# Mutational analysis of an antibody Fv against a RelE/StbE family toxin

The target was a type II toxin-antitoxin system mRNA interferase toxin of the RelE/StbE family, from unclassified Candidatus Peregrinibacteria.

Target sequence (residues unprefixed): MLNIKYHRQFIKQFKKIPDEIQKKLIGLENIFQINPLEPRLRCKKLAGKLKNKYSFRITGEYRLIFEFISDKEALFLNIEHRKDIYKN

Starting Fv (heavy chain H:, light chain L:, each numbered sequentially): VH: QVQLQQSGPDVVRPGVSVKISCKGSGYTFTYYPMHWVKQSHAKSLEWIGVIVPVDGITKYNQKFKGKAAITVDKSSSTAYLELARLTSEDSAIYYCASVRNRDYDVYWGQGTSVTVSS VL: DIVLTQSPATLSVTPGDSVSLSCRASQTISDYLHWYQQKSHESPRLLIKYASTLESGIPSRFSGSGSGTDFTLSINSVETEDFGMYFCQQTYDLPLTFGAGTKLELK

Structure prediction before any mutation:
Amino acid sequence: MLNIKYHRQFIKQFKKIPDEIQKKLIGLENIFQINPLEPRLRCKKLAGKLKNKYSFRITGEYRLIFEFISDKEALFLNIEHRKDIYKN
Amino acid sequence: QVQLQQSGPDVVRPGVSVKISCKGSGYTFTYYPMHWVKQSHAKSLEWIGVIVPVDGITKYNQKFKGKAAITVDKSSSTAYLELARLTSEDSAIYYCASVRNRDYDVYWGQGTSVTVSS
Amino acid sequence: DIVLTQSPATLSVTPGDSVSLSCRASQTISDYLHWYQQKSHESPRLLIKYASTLESGIPSRFSGSGSGTDFTLSINSVETEDFGMYFCQQTYDLPLTFGAGTKLELK
Repeated sequence: MLNIKYHRQFIKQFKKIPDEIQKKLIGLENIFQINPLEPRLRCKKLAGKLKNKYSFRITGEYRLIFEFISDKEALFLNIEHRKDIYKN
Repeated sequence: QVQLQQSGPDVVRPGVSVKISCKGSGYTFTYYPMHWVKQSHAKSLEWIGVIVPVDGITKYNQKFKGKAAITVDKSSSTAYLELARLTSEDSAIYYCASVRNRDYDVYWGQGTSVTVSS
Repeated sequence: DIVLTQSPATLSVTPGDSVSLSCRASQTISDYLHWYQQKSHESPRLLIKYASTLESGIPSRFSGSGSGTDFTLSINSVETEDFGMYFCQQTYDLPLTFGAGTKLELK
């Protein structure tokens, strides 16, 4: 089982997303803790300036960015929305 | 209100199997892990394992592999613990517990007494 | 497996006393330690999560401290409803494990 820590930015963003997305993320988080390799999560390793970061999909419009602190811990960094993808 | 309702007590003979149920209500059953815990006459608590209902992924305490099987029926929001080839060492109270959200919010069933007697 | 050692096994007190219960882990578990109360014929009740966070609805006379391997549950001014068993549990690594418990009883 993987333990999860939360970055302050993640906590702030979590409070602002729609309730439906919050509830879905809670469910996916529980799956992630038991099996981070679950295909439904669509976990993938990121490249470039996000080297050593990972993401998993919450919905078609939201994804979660995280990193592994250790083999026992992950840190949830932030939530990305589809519109924020276009700002770069 | 989150509620976990377990099946009633069982008195069984050695060598048979028992299946304990745990029905969840007041929450989205499929999104929260369900744990099973044994409490023996020595009052010690032992974690048996966990299931994530949405996909049926399980993890077991090695001590209970071959003894315990954890399953779910998503349509009835019910988790099951099956105990095989019972001996007197299996006499205990068995709890289900739902772990909710990242804040470690936990709800327990009322417990199911299993008594193995010859 | 991570072993949690609770001490004392039994603690006899008079209502109004302040007490401390110890839980020691066989390896570092960071802050992934939780405290439960269990009264006779009842399910465990979560008191403290993540070593020091008071669960919603739990009286403020309960508090937790510690990290790594040494953890303490404190009860300031014990009340009669506080008598029962107290267990620590770790969620750092599988299998999840519990201490053997401390019985808090009337002197």

All structures and outcomes reported here were predicted computationally and, although plausible, have not been verified by experiment.

## 1. L:Y32→H

Mutation L:Y32→H in CDR-L1 ranked far worse than the starting sequence. The tyrosine had rested against N3, K5 and E73 and hydrogen-bonded to E73, whereas the variant could not be placed reliably. The shorter histidine may have been unable to span these strand residues.

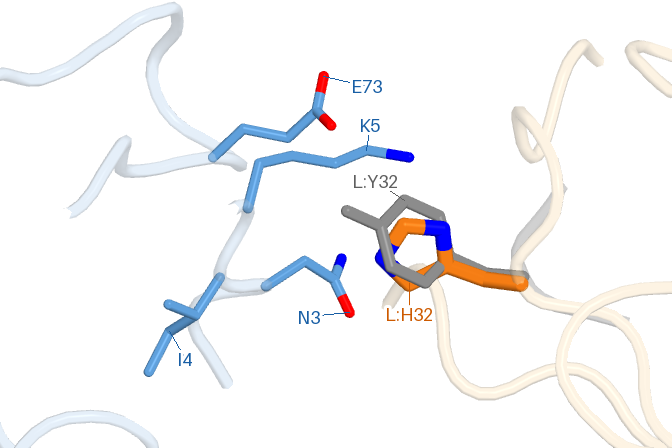
L:Y32→H overlaid on the parent pose, with the old side chain gray, the new one orange and target residues N3, I4, K5 and E73 blue. Only one of the repeated predictions is pictured each time, with dashes for its possible hydrogen bonds; only those that persist from model to model count as bonds in the text.

## 2. H:Y31→D and L:Y92→Q

With H:Y31→D in CDR-H1 and L:Y92→Q in CDR-L3, the modelled interaction weakened. H:Y31 had contacted G27 and L:Y92 had contacted K72, with backbone hydrogen bonds to N30 and N3, respectively. No dependable pose emerged. Loss of aromatic packing at either site could have been responsible.

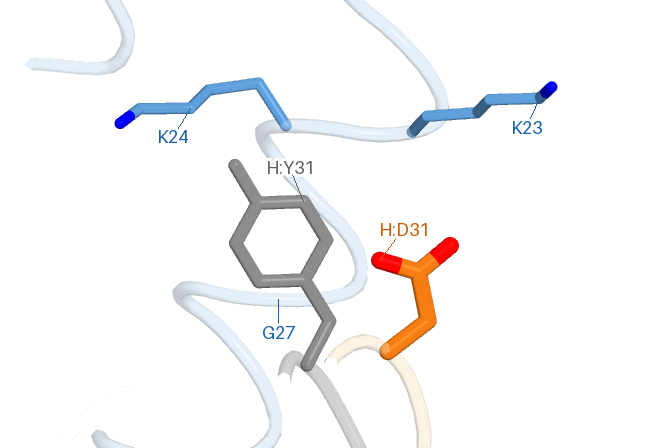
H:Y31→D with target residues K23, K24 and G27.

## 3. L:L94→F

The CDR-L3 mutation L:L94→F left the ranking essentially unchanged and was not retained. Phenylalanine kept the leucine's contact with M1 and also reached I34, while H:R102 gained a salt bridge to E29. The added contacts brought no evident advantage.

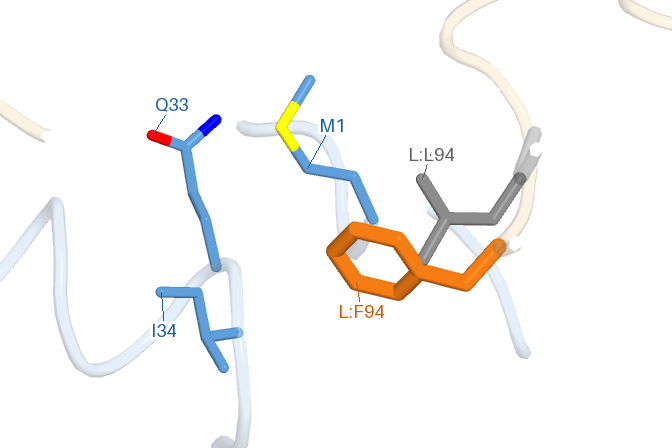
L:L94→F with target residues M1, Q33 and I34.

## 4. H:Y32→K and L:L94→I

Combining H:Y32→K in CDR-H1 with L:L94→I raised predicted affinity, and this variant became the parent sequence. Lysine gave up the tyrosine's contact with I26 and only grazed N30, while isoleucine stayed against M1. Elsewhere, H:N101 gained packing against Q33, and H:D55 no longer lay close to the like-charged E38. The benefit may have been indirect and could not be assigned to either mutation.

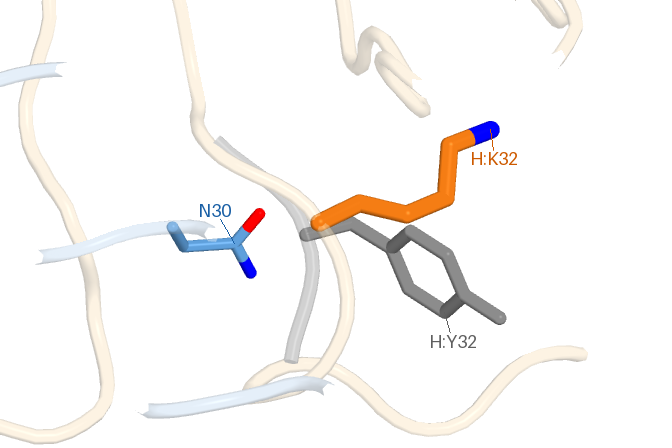
H:Y32→K near target residue N30, with the previous binder overlaid on the new pose.

## 5. H:H35→L and L:D31→W

The variant carrying H:H35→L in CDR-H1 and L:D31→W in CDR-L1 underperformed severely in silico. The histidine had only brushed M1, but the aspartate had formed a salt bridge with K5 that tryptophan could not supply. With the resulting pose uncertain, harm from the heavy-chain mutation also remained possible.

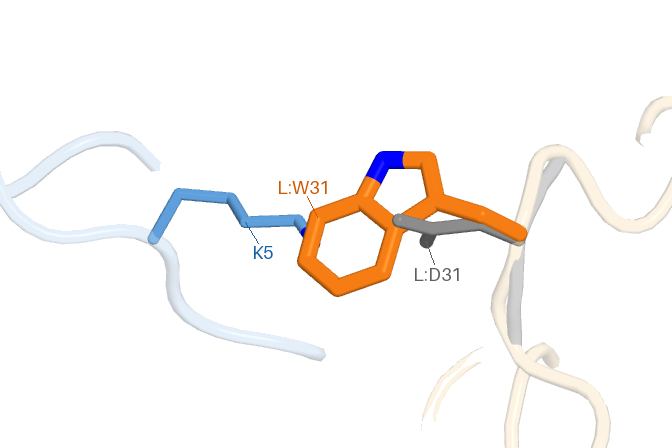
L:D31→W overlaid on the parent pose beside target residue K5.

## 6. H:N101→Y

The modelled interface improved with H:N101→Y in CDR-H3, which was carried forward. Asparagine had contacted and hydrogen-bonded to Q33, whereas tyrosine lay against M1, Q33 and I34. Covering these nonpolar side chains plausibly outweighed the lost hydrogen bond. Nearby, H:V50 gained contact with I34 and H:R100 with I26, while H:Y31 shifted from K23 and I26 to G27.

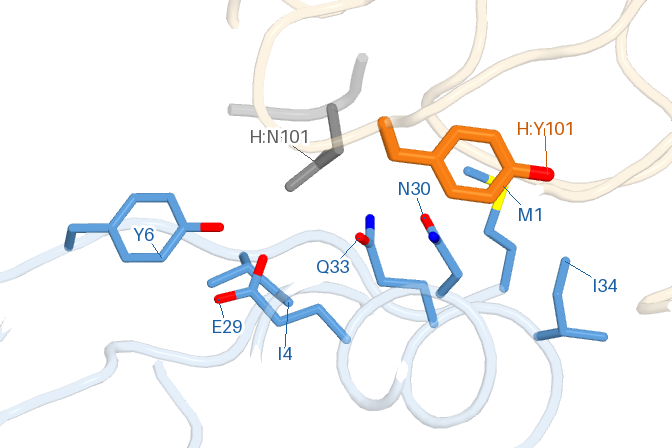
H:N101→Y with target residues including M1, Q33 and I34.

## 7. H:P33→K, H:Y101→N and H:D105→E

Together, H:P33→K in CDR-H1 and H:Y101→N and H:D105→E in CDR-H3 ranked about level with the parent sequence, which was kept. Proline had contacted N30; lysine reached M1, N30 and I34 and hydrogen-bonded to N30 and Q33. The restored asparagine bonded to Y6, E29 and Q33, and neither residue at H:105 engaged the target consistently. The lysine may have compensated for the tyrosine by covering much the same surface.

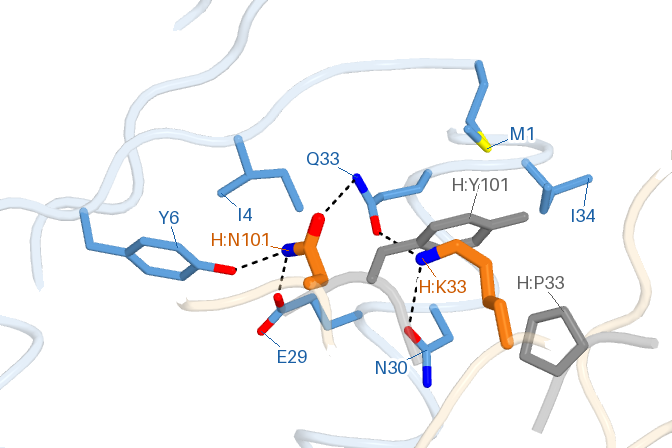
H:Y101→N and H:P33→K with target residues including M1, Y6, E29, N30 and Q33.

## 8. H:D55→N and H:Y101→N

Predicted affinity was lower when H:D55→N in CDR-H2 accompanied H:Y101→N. H:N55 settled against I31 and R40, which the aspartate had scarcely reached, but H:N101 contacted only Q33. The likeliest cost was removing the tyrosine from M1 and I34 with nothing to replace it, consistent with variant 6.

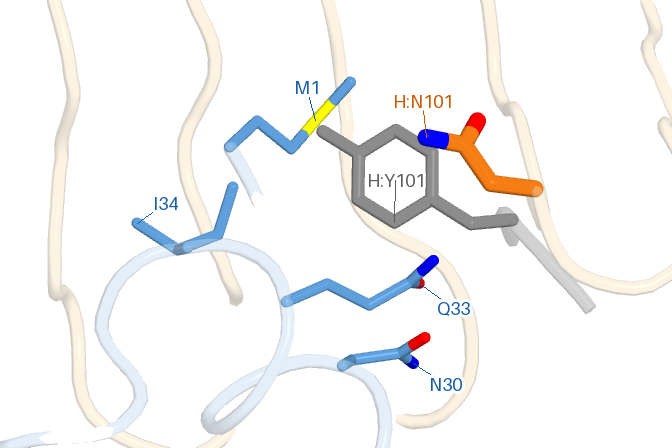
H:Y101→N with target residues M1, N30, Q33 and I34.

## 9. H:V50→L, H:K59→R and L:Y92→R

The CDR-H2 mutations H:V50→L and H:K59→R, together with L:Y92→R, made the modelled interface deteriorate sharply. H:L50 still met I34, and H:R59 exchanged packing against I34 for a hydrogen bond to its backbone. L:R92 preserved the backbone bond to N3 and the contact with K72. These modest differences did not explain so large a decline, although arginine beside K72 may have introduced repulsion.

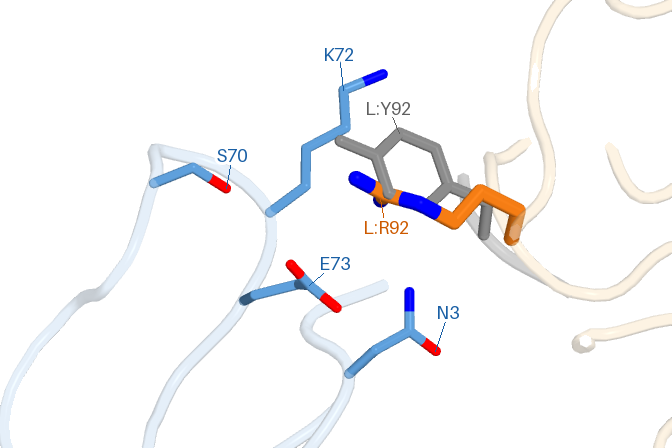
L:Y92→R with target residues N3, S70, K72 and E73.

## 10. H:D55→G, H:R100→W and L:T91→N

A variant combining H:D55→G, H:R100→W in CDR-H3 and L:T91→N in CDR-L3 ranked far worse. In the parent sequence, H:R100 had leaned on I26, with only marginal contacts from H:D55 to I31 and R40 and from L:T91 to M1 and N3. No reliable complex was obtained, leaving the cause unresolved.

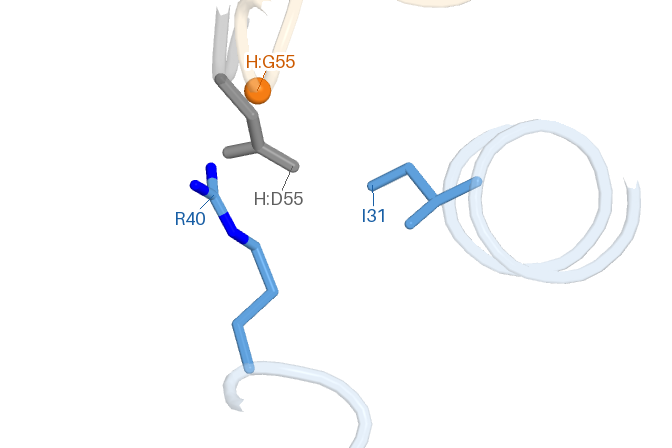
H:D55→G with target residues I31 and R40.

## 11. H:Y31→P, H:D55→V and L:Y32→K

The modelled interaction became much weaker with H:Y31→P, H:D55→V and L:Y32→K. The binding geometry was uncertain. Proline may have distorted the backbone that bonded to N30, while lysine removed the ring lying across N3, K5 and E73 and could have repelled K5. The replaced aspartate had made little contact. Variant 1 suggested that losing L:Y32 could have sufficed.

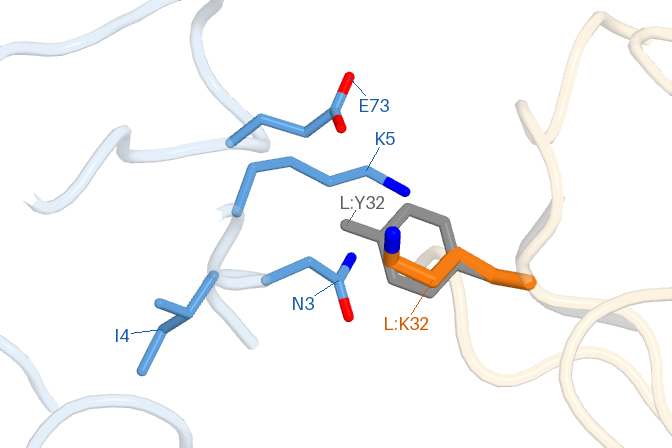
L:Y32→K overlaid on the parent pose with target residues N3, I4, K5 and E73.

## 12. H:P33→K, H:Y101→N and L:S30→K

Joined by L:S30→K in CDR-L1, H:P33→K and H:Y101→N outperformed the parent sequence in silico, and all three were retained. H:K33 again covered M1 and I34 in place of the tyrosine and hydrogen-bonded to N30 and Q33, while H:N101 bonded to Q33. Serine had only skimmed K5 and E73, but L:K30 formed a salt bridge with E73. This charge pair probably supplied the advantage over variant 7, although that variant also differed by carrying H:D105→E.

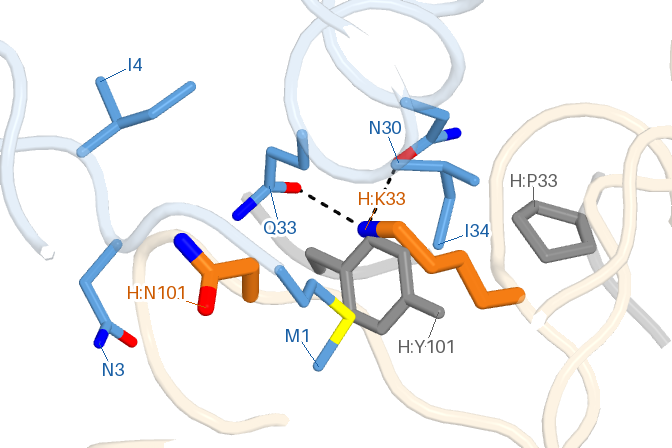
H:Y101→N and H:P33→K with target residues including M1, N30, Q33 and I34.

## 13. L:Y92→L and L:D93→N

Predicted affinity fell with the adjacent CDR-L3 mutations L:Y92→L and L:D93→N. Both positions still touched K72, and the backbone bond to N3 persisted, but neutral asparagine lost the salt bridge to K72. That loss, the removal of the aromatic ring, or both apparently outweighed a regained salt bridge between L:D31 and K5.

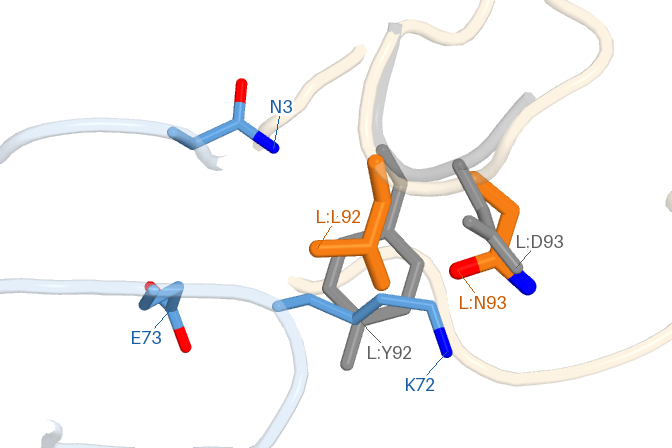
L:Y92→L and L:D93→N with target residues N3, K72 and E73.

## 14. H:I57→H and H:D103→N

The pairing of H:I57→H in CDR-H2 with H:D103→N in CDR-H3 ranked better and became the parent sequence. Histidine made only glancing contact with I34 and E38, against which isoleucine had packed, and H:103 had no stable target contact before or after. The gain may have arisen elsewhere, as H:R100 met I26, H:N101 hydrogen-bonded to the I4 backbone and L:D31 paired with K5. Neither mutation was tested alone.

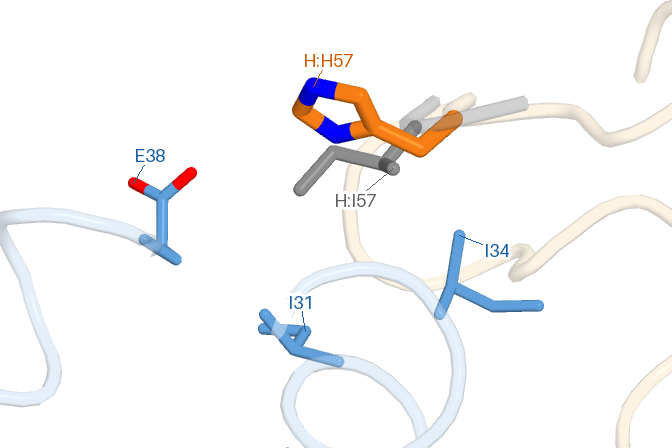
H:I57→H with target residues I31, I34 and E38.

## 15. H:D55→N

Introduced alone, H:D55→N strengthened the modelled interaction and was kept. In this parent sequence, the aspartate had contacted I31 and formed a salt bridge with R40, but it also sat near the acidic E38. Asparagine preserved the I31 contact and shed both charge interactions, suggesting that relief of repulsion was worth more than the salt bridge. In variant 8, there had been no such close approach to E38 to relieve, and H:Y101 had been removed at the same time.

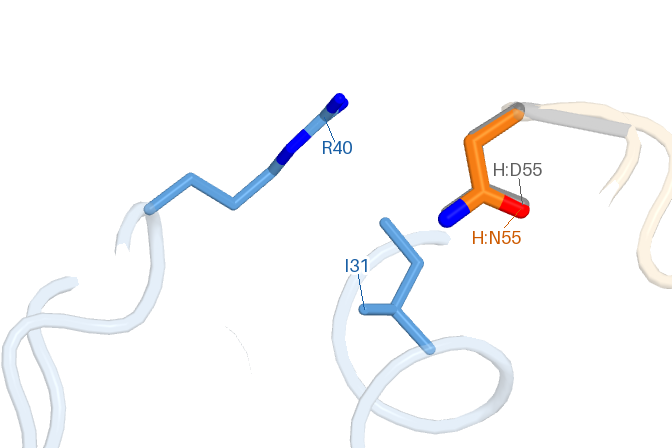
H:D55→N with target residues I31 and R40.

## 16. H:Y31→F and L:Y32→L

Predicted affinity was far lower with H:Y31→F and L:Y32→L. H:Y31 had lain against K23 and I26, and L:Y32 against N3, K5 and E73, but the variant gave no trustworthy pose. Phenylalanine preserved a ring, whereas leucine offered neither a ring nor a hydroxyl for E73. Together with variant 1, this pointed to the light-chain mutation without isolating it.

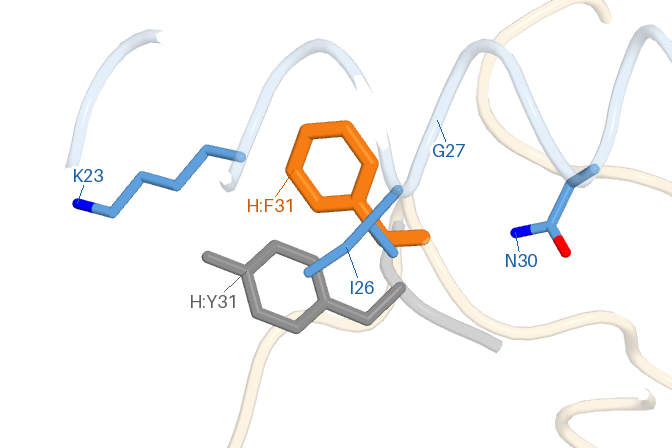
H:Y31→F overlaid on the parent pose with target residues K23, I26, G27 and N30.

## Final design and predicted preferences of the target

Variant 15 was the best overall and ranked far better than the starting sequence. It carried H:Y32→K, H:P33→K, H:D55→N, H:I57→H, H:D103→N, L:S30→K and L:L94→I, and its interface was predicted with confidence.

Final sequence: VH: QVQLQQSGPDVVRPGVSVKISCKGSGYTFTYKKMHWVKQSHAKSLEWIGVIVPVNGHTKYNQKFKGKAAITVDKSSSTAYLELARLTSEDSAIYYCASVRNRNYDVYWGQGTSVTVSS VL: DIVLTQSPATLSVTPGDSVSLSCRASQTIKDYLHWYQQKSHESPRLLIKYASTLESGIPSRFSGSGSGTDFTLSINSVETEDFGMYFCQQTYDIPLTFGAGTKLELK

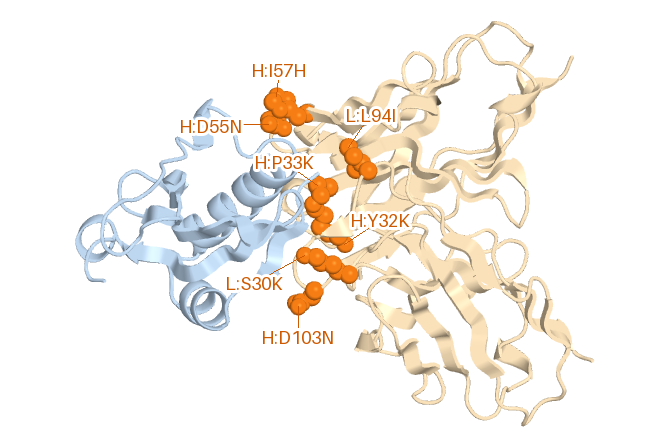
The final complex, with the target pale blue, the binder pale orange and side chains differing from the start shown as orange spheres.

Around the target's strands, the predictions favored tyrosine at L:32, whose ring covered N3, K5 and E73 and which hydrogen-bonded to E73. Complementary charges surrounded it, with L:K30 facing E73, L:D31 facing K5 and L:D93 facing K72, while L:Y92 contacted K72 and formed a backbone bond to N3.

Along the helix from K23 to I34, the favored design used the aromatic H:Y31, the small hydrophobic H:V52 and H:V54, and the long side chains of H:K59 and H:R100 for packing. The patch formed by M1, Q33 and I34 was served either by tyrosine at H:101 or by lysine at H:33 with a hydrogen-bonding asparagine at H:101. At H:55, a neutral amide was preferred when aspartate lay close to E38.

The predictions argued most clearly against replacing L:Y32. Variants that altered H:Y31 or L:Y92, or removed the acids at L:31 or L:93, also ranked worse, although each carried other mutations. Extra bulk at L:94 added contacts without improving the ranking.